Reviewing a minibinder for IbaG

A tyrosine stands out among the helical residues at this site on IbaG, an acid stress protein from Enterobacterales. Near it lie a strand edge and a helix carrying basic and amide side chains.

Target sequence: MENHEIQTVLMNALSLQEAHVSGDGSHFQVIAVGEVFDGMSRVKKQQAVYGPLAEYIADNRIHALSIKAYTPQEWARDRKLNGF

Starting binder, 67 residues: MKEKFIAALRGFSSEELERLAYALRDYMEAGRGGSSRATTSLFHAAWELLAERPDADLDENFIIPFN

Predicted starting complex, target first:
Amino acid sequence: MENHEIQTVLMNALSLQEAHVSGDGSHFQVIAVGEVFDGMSRVKKQQAVYGPLAEYIADNRIHALSIKAYTPQEWARDRKLNGF
Amino acid sequence: MKEKFIAALRGFSSEELERLAYALRDYMEAGRGGSSRATTSLFHAAWELLAERPDADLDENFIIPFN
């Protein structure tokens, strides 16, 4: 599965403000930024990102995920503090 | 099978569930091509319980293996 396909699925399913996907076609790293994550624990955010992708995982199009999920406020703070 | 694991693990602390999830992830990621259905179900049971724990914290680079 291509990186941009995963990005599109997540952007649409979760109404994300940003999504950044990297990977080698088997193992993927996801950064998701969305207001949907407000009030969620880190594990809950991870499961929210996992849900839209479960079908592709079942079809062996994705073999492993590393998930980073932020609210827009968390993302803005991290960039400002770290020079991103 | 997952439901039985959830029931068995419900009494575990958030820290115990975190340790279990990391251990199972590491075992599954070792890539022996032989992660059993039971191992995978146990990991997902622990992971599902952790999502309901407000004090639970997994590394943001937590790799979720599948097979």

All structures and binding effects here were computed, and experiments might disagree with them.

Initially, the binder's third helix lay against the target's V43, Q46, Q47 and Y50, while its tail made backbone hydrogen bonds to the target's H63 and L65. Each trial mutated the best binder so far, called the parent.

Trial 1 was W47Y/I64Y. Binder W47 had rested on the target's Q46, Q47 and Y50, and I64 had paired with the backbone of target L65. The variant was predicted to bind worse. It had no reliable placement, and neither tyrosine could be blamed individually.

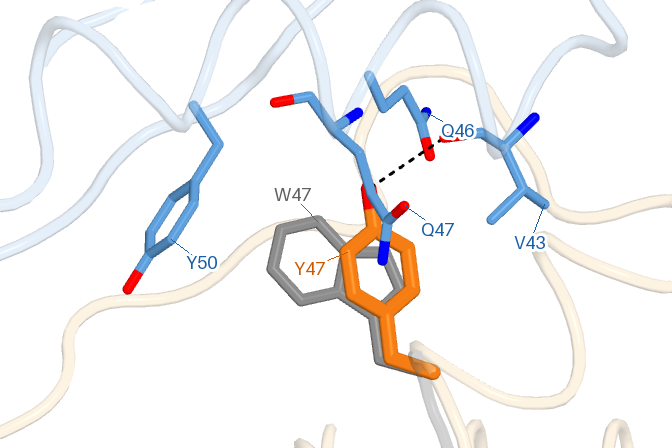
W47Y beside target V43, Q46, Q47 and Y50, with the old side chain gray, the new one orange and target residues blue. Throughout, dashed lines are the polar contacts of just the one model drawn; a bond that most other predictions lack is treated as absent in the text.

Trial 2 made I63Y, at a tail residue that only grazed the target's A64 and L65. Predicted affinity stayed about level with the parent's. The tyrosine lay against target A64, L65 and S66, so extra contact with this strand surface apparently added little.

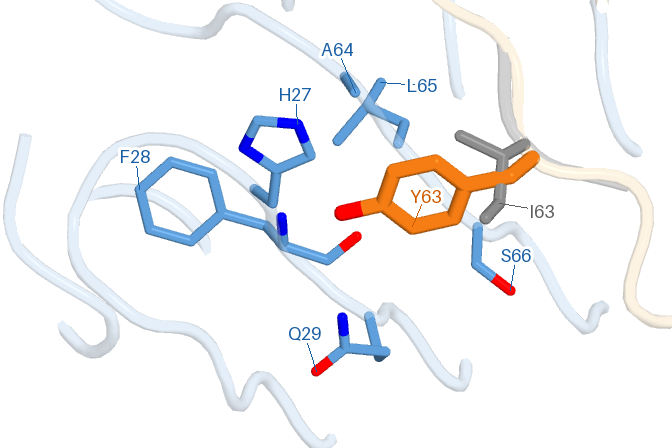
I63Y near target H27, A64, L65 and S66.

Trial 3 tested D59E, where the aspartate brushed the target's R42 and Q46. The mutation hardly moved modelled binding. Glutamate kept the charge and the same faint contacts, which probably made its extra length irrelevant.

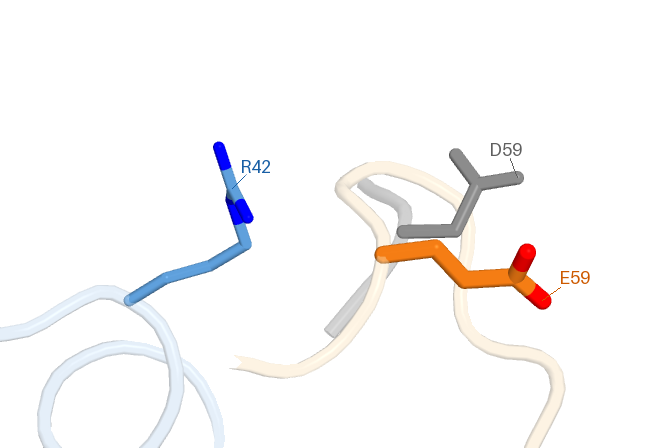
D59E near target R42.

Trial 4 combined D57S/E60I. Binder D57 had formed a salt bridge with target R42, and E60 had leaned on target R42 and K68. The variant bound worse in the prediction and lacked a dependable pose. Removing acids beside a basic patch was a plausible cause, though their effects were not separated.

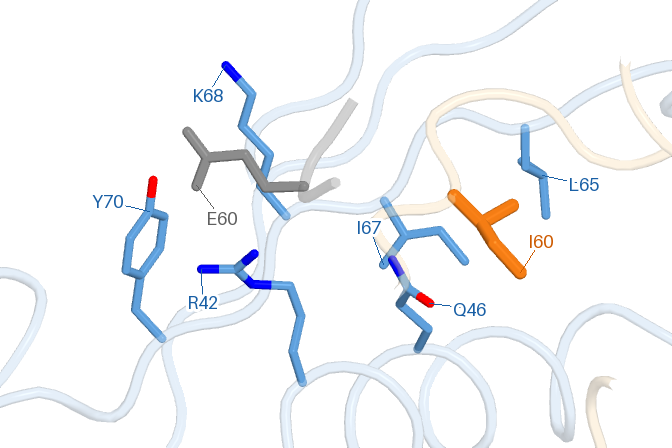
E60I overlaid on the parent's pose, near target R42, K68 and Y70.

Trial 5, P54L, changed a loop proline with no persistent target contact. It was predicted to reduce affinity, and the binder could not be placed with confidence. Proline restricts the backbone, so it may have shaped the loop leading from helix to tail.

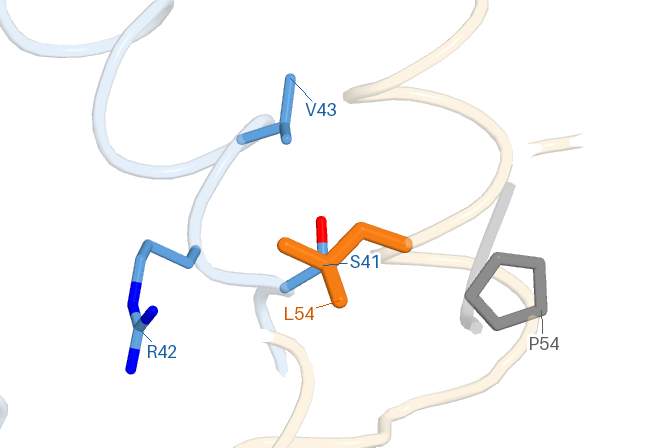
P54L overlaid on the parent's pose, near target S41, R42 and V43.

Trial 6 made D57P, replacing the salt-bridge partner of target R42. This impaired computed binding and left the pose uncertain. Proline both removes the charge and constrains the loop, and either could have mattered.

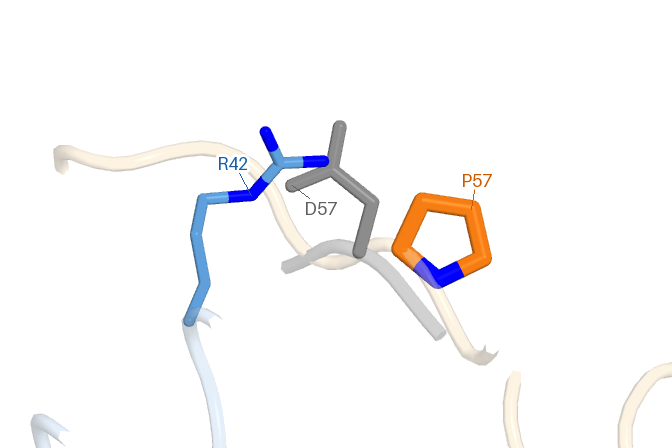
D57P near target R42.

Trial 7 was E48D/L58I. Binder E48 had only skimmed target Q47, while L58 had touched target V43 and made a backbone hydrogen bond to target R42. The variant was predicted to bind far better and became the parent. D48 hydrogen-bonded to target Q47, and I58 kept the leucine's contacts. Binder W47 shifted off target Q46 onto V43 and traded packing on Y50 for a hydrogen bond, while binder A51 gained a backbone bond to target S41. The helix seemed to have reseated, though neither mutation could be credited alone.

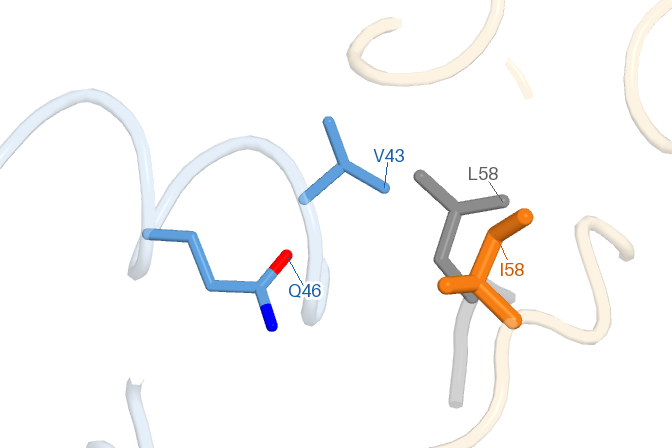
L58I beside target V43 and Q46.

Trial 8 paired E29K/I64V. Binder E29 had hydrogen-bonded to target H27, and I64 now sat against target Q46 and Y50 while still pairing with L65. Predicted affinity fell sharply, and no trustworthy pose emerged. Lysine cannot accept a hydrogen bond as glutamate does, and valine has less reach than isoleucine, so both were suspects.

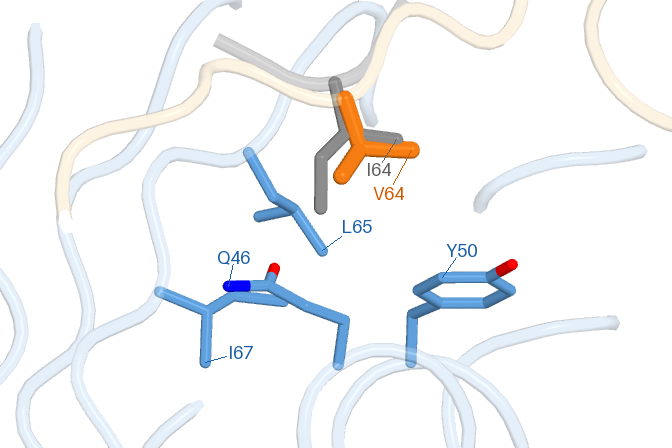
I64V near target Q46, Y50, L65 and I67.

Trial 9 tested L50R/A51I. Both binder residues had touched target V43, with A51 also meeting target S41 and K44. Modelled binding was badly impaired, with no settled placement. Arginine may have been unwelcome beside a valine on a basic helix, or isoleucine too bulky for the alanine's space.

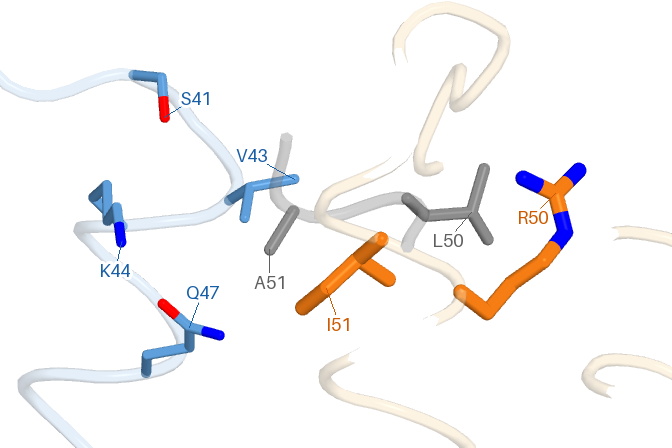
A51I and L50R near target S41, V43, K44 and Q47.

Trial 10 made W47F. The tryptophan had covered target V43 and Q47 and hydrogen-bonded to target Y50. The variant was predicted to bind better and was carried forward. Phenylalanine kept the packing but lost the hydrogen bond, and a salt bridge from binder E52 to target K44 also disappeared. A compact, nonpolar ring probably fitted well enough to outweigh both losses.

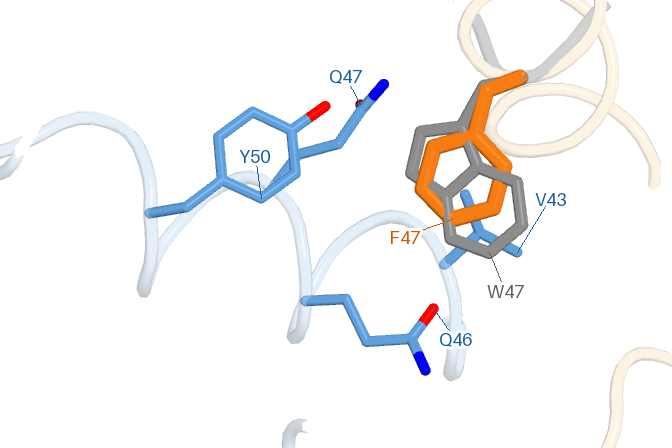
W47F beside target V43, Q46, Q47 and Y50.

Trial 11 was D48S/I64F, changing the hydrogen-bond partner of target Q47 and the residue against target Q46 and Y50. The pair was predicted to reduce affinity greatly. Serine kept the bond, F64 extended its packing to target L65 and I67, and binder D57 regained its salt bridge to target R42. However, binder E29 left target H27, and binder F66 left target A64. The larger ring may have displaced the tail, although the lost aspartate could also have contributed.

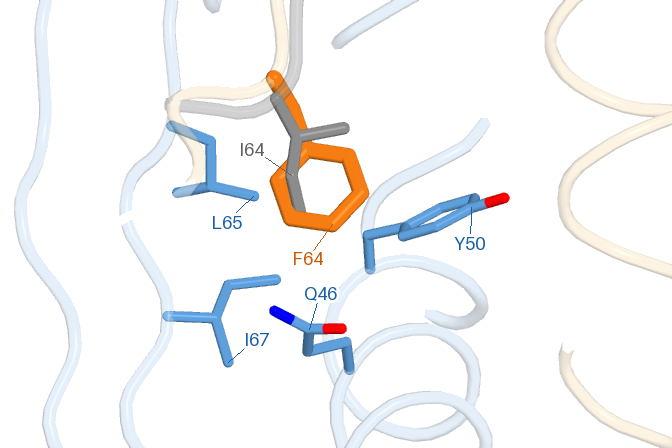
I64F near target Q46, Y50, L65 and I67.

Trial 12 combined F47Y/I58M. Both old residues had touched target V43, with F47 also on target Q47 and I58 bonded through its backbone to target R42. Computed binding suffered badly. Y47 added packing on target Y50 and a hydrogen bond to target Q46, and M58 preserved the isoleucine's contacts. Binder D57 again bridged to target R42 while binder E29 lost target H27, suggesting that one or both mutations had shifted the binder.

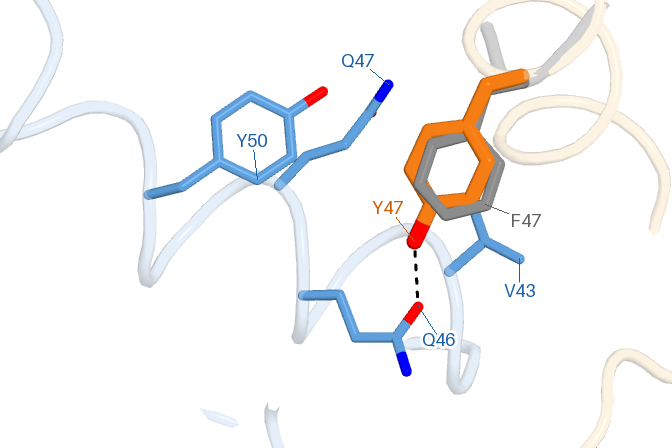
F47Y beside target V43, Q46, Q47 and Y50.

Trial 13 made P65L, at a tail proline in slight contact with target H63 and A64. The variant was predicted to bind worse. Leucine touched them just as lightly. Salt bridges to target R42 and K44 returned, but binder F47 slid from target Q47 to Q46 and binder E29 lost target H27. The proline had probably helped hold the tail's shape.

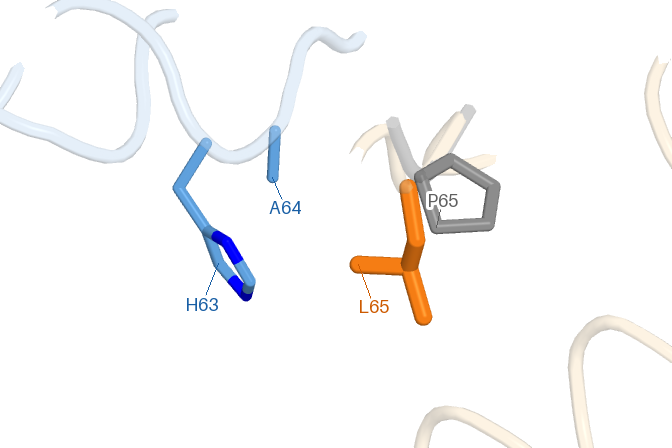
P65L near target H63 and A64.

Trial 14 tested L50F/I63L. Binder L50 had rested on target V43, and I63 had grazed target H27, A64, L65 and S66. Predicted affinity dropped far below the parent's. F50 still touched the valine and L63 packed more firmly, but binder F47 again moved off target Q47 and binder E29 stopped packing on target H27. The earlier tolerance of tyrosine at 63 cast suspicion on L50F, though that result came from a different parent.

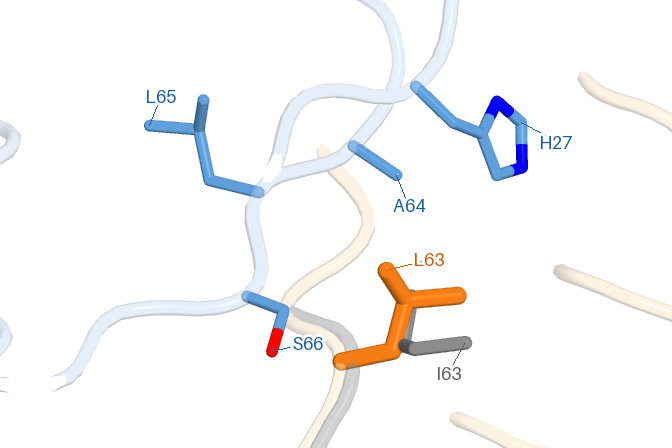
I63L near target H27, A64, L65 and S66.

Trial 15 was F66H/N67Y. Binder F66 had nestled among target Y50, I57, H63, A64 and L65, and N67 had hydrogen-bonded to target N60 and H63. Modelled binding was severely weakened, with no credible pose. A polar histidine probably suited that largely hydrophobic patch poorly, but losing the asparagine's bonds may also have counted.

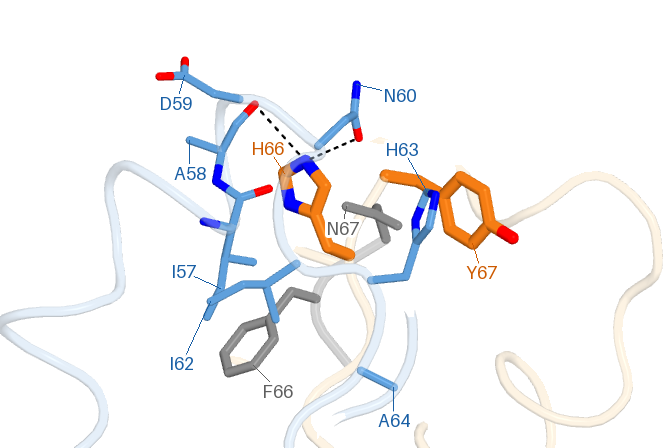
F66H and N67Y near target I57, N60, H63 and A64.

Trial 16 paired D48L/E60Y. Binder D48 had bonded to target Q47, and E60 had lain against target R42 and K68. The variant was predicted to bind far worse and could not be positioned reliably. Leucine's side chain cannot hydrogen-bond, and tyrosine removed an acid from basic surroundings, so either might have been responsible.

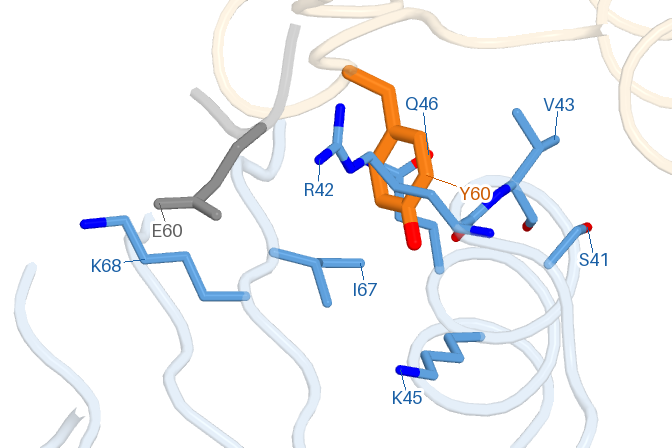
E60Y overlaid on the parent's pose, near target R42, Q46 and K68.

Trial 17 made E18K/T40K, at helical positions without lasting target contacts. The pair was predicted to enhance affinity and was kept. Neither lysine engaged the target steadily, and binder N67 lost its hydrogen bond to target H63. The contacts did not explain the gain.

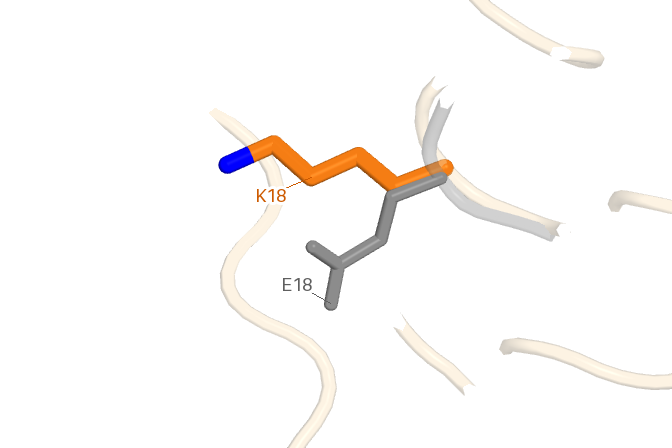
E18K, with no target residue close enough to be drawn.

The best design overall carried E18K/T40K/W47F/E48D/L58I. It was predicted to bind far better than the starting binder, with a confidently modelled interface.

Final binder: MKEKFIAALRGFSSEELKRLAYALRDYMEAGRGGSSRATKSLFHAAFDLLAERPDADIDENFIIPFN

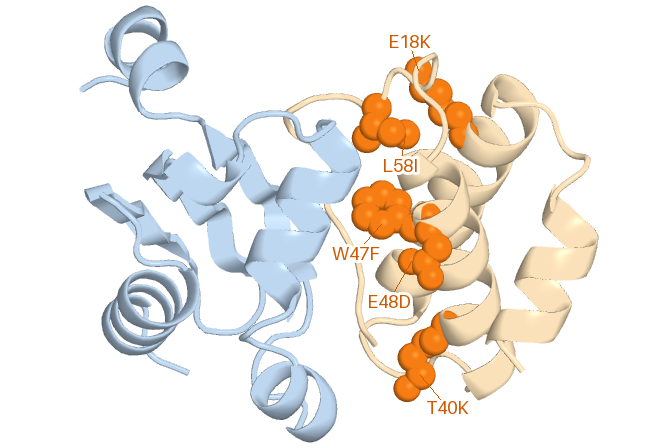
The final complex, with the target pale blue, the binder pale orange and side chains changed from the start as orange spheres.

On the target's helix, the predictions favored compact nonpolar side chains around V43, supplied by binder F47, L50, A51 and I58, with backbone hydrogen bonds to target S41 and R42. Phenylalanine beat tryptophan at 47, the only gain traced to a single mutation. A short acid at binder 48 accompanied the largest improvement and bonded to target Q47.

Along the target's strand, they favored a tail paired with the backbone of H63 and L65, placing binder I64 against target Q46 and Y50 and binder F66 between target Y50 and I57. Polar residues completed the rim: binder E29 met target H27, binder E60 and N61 met target K68, with E60 also bonding to target Y70, and binder N67 met target N60.

The predictions argued against replacing binder P54 or P65 with leucine, or putting proline at 57. On evidence from paired mutations only, they also discouraged tyrosine at 47, bulkier residues at 50 and 51, resizing I64, a polar ring at 66, and removing the acids at 29, 48 or 60. Added contacts were a poor guide, since several variants gained packing or a salt bridge to target R42, loosened their hold on target H27, and were predicted to bind worse.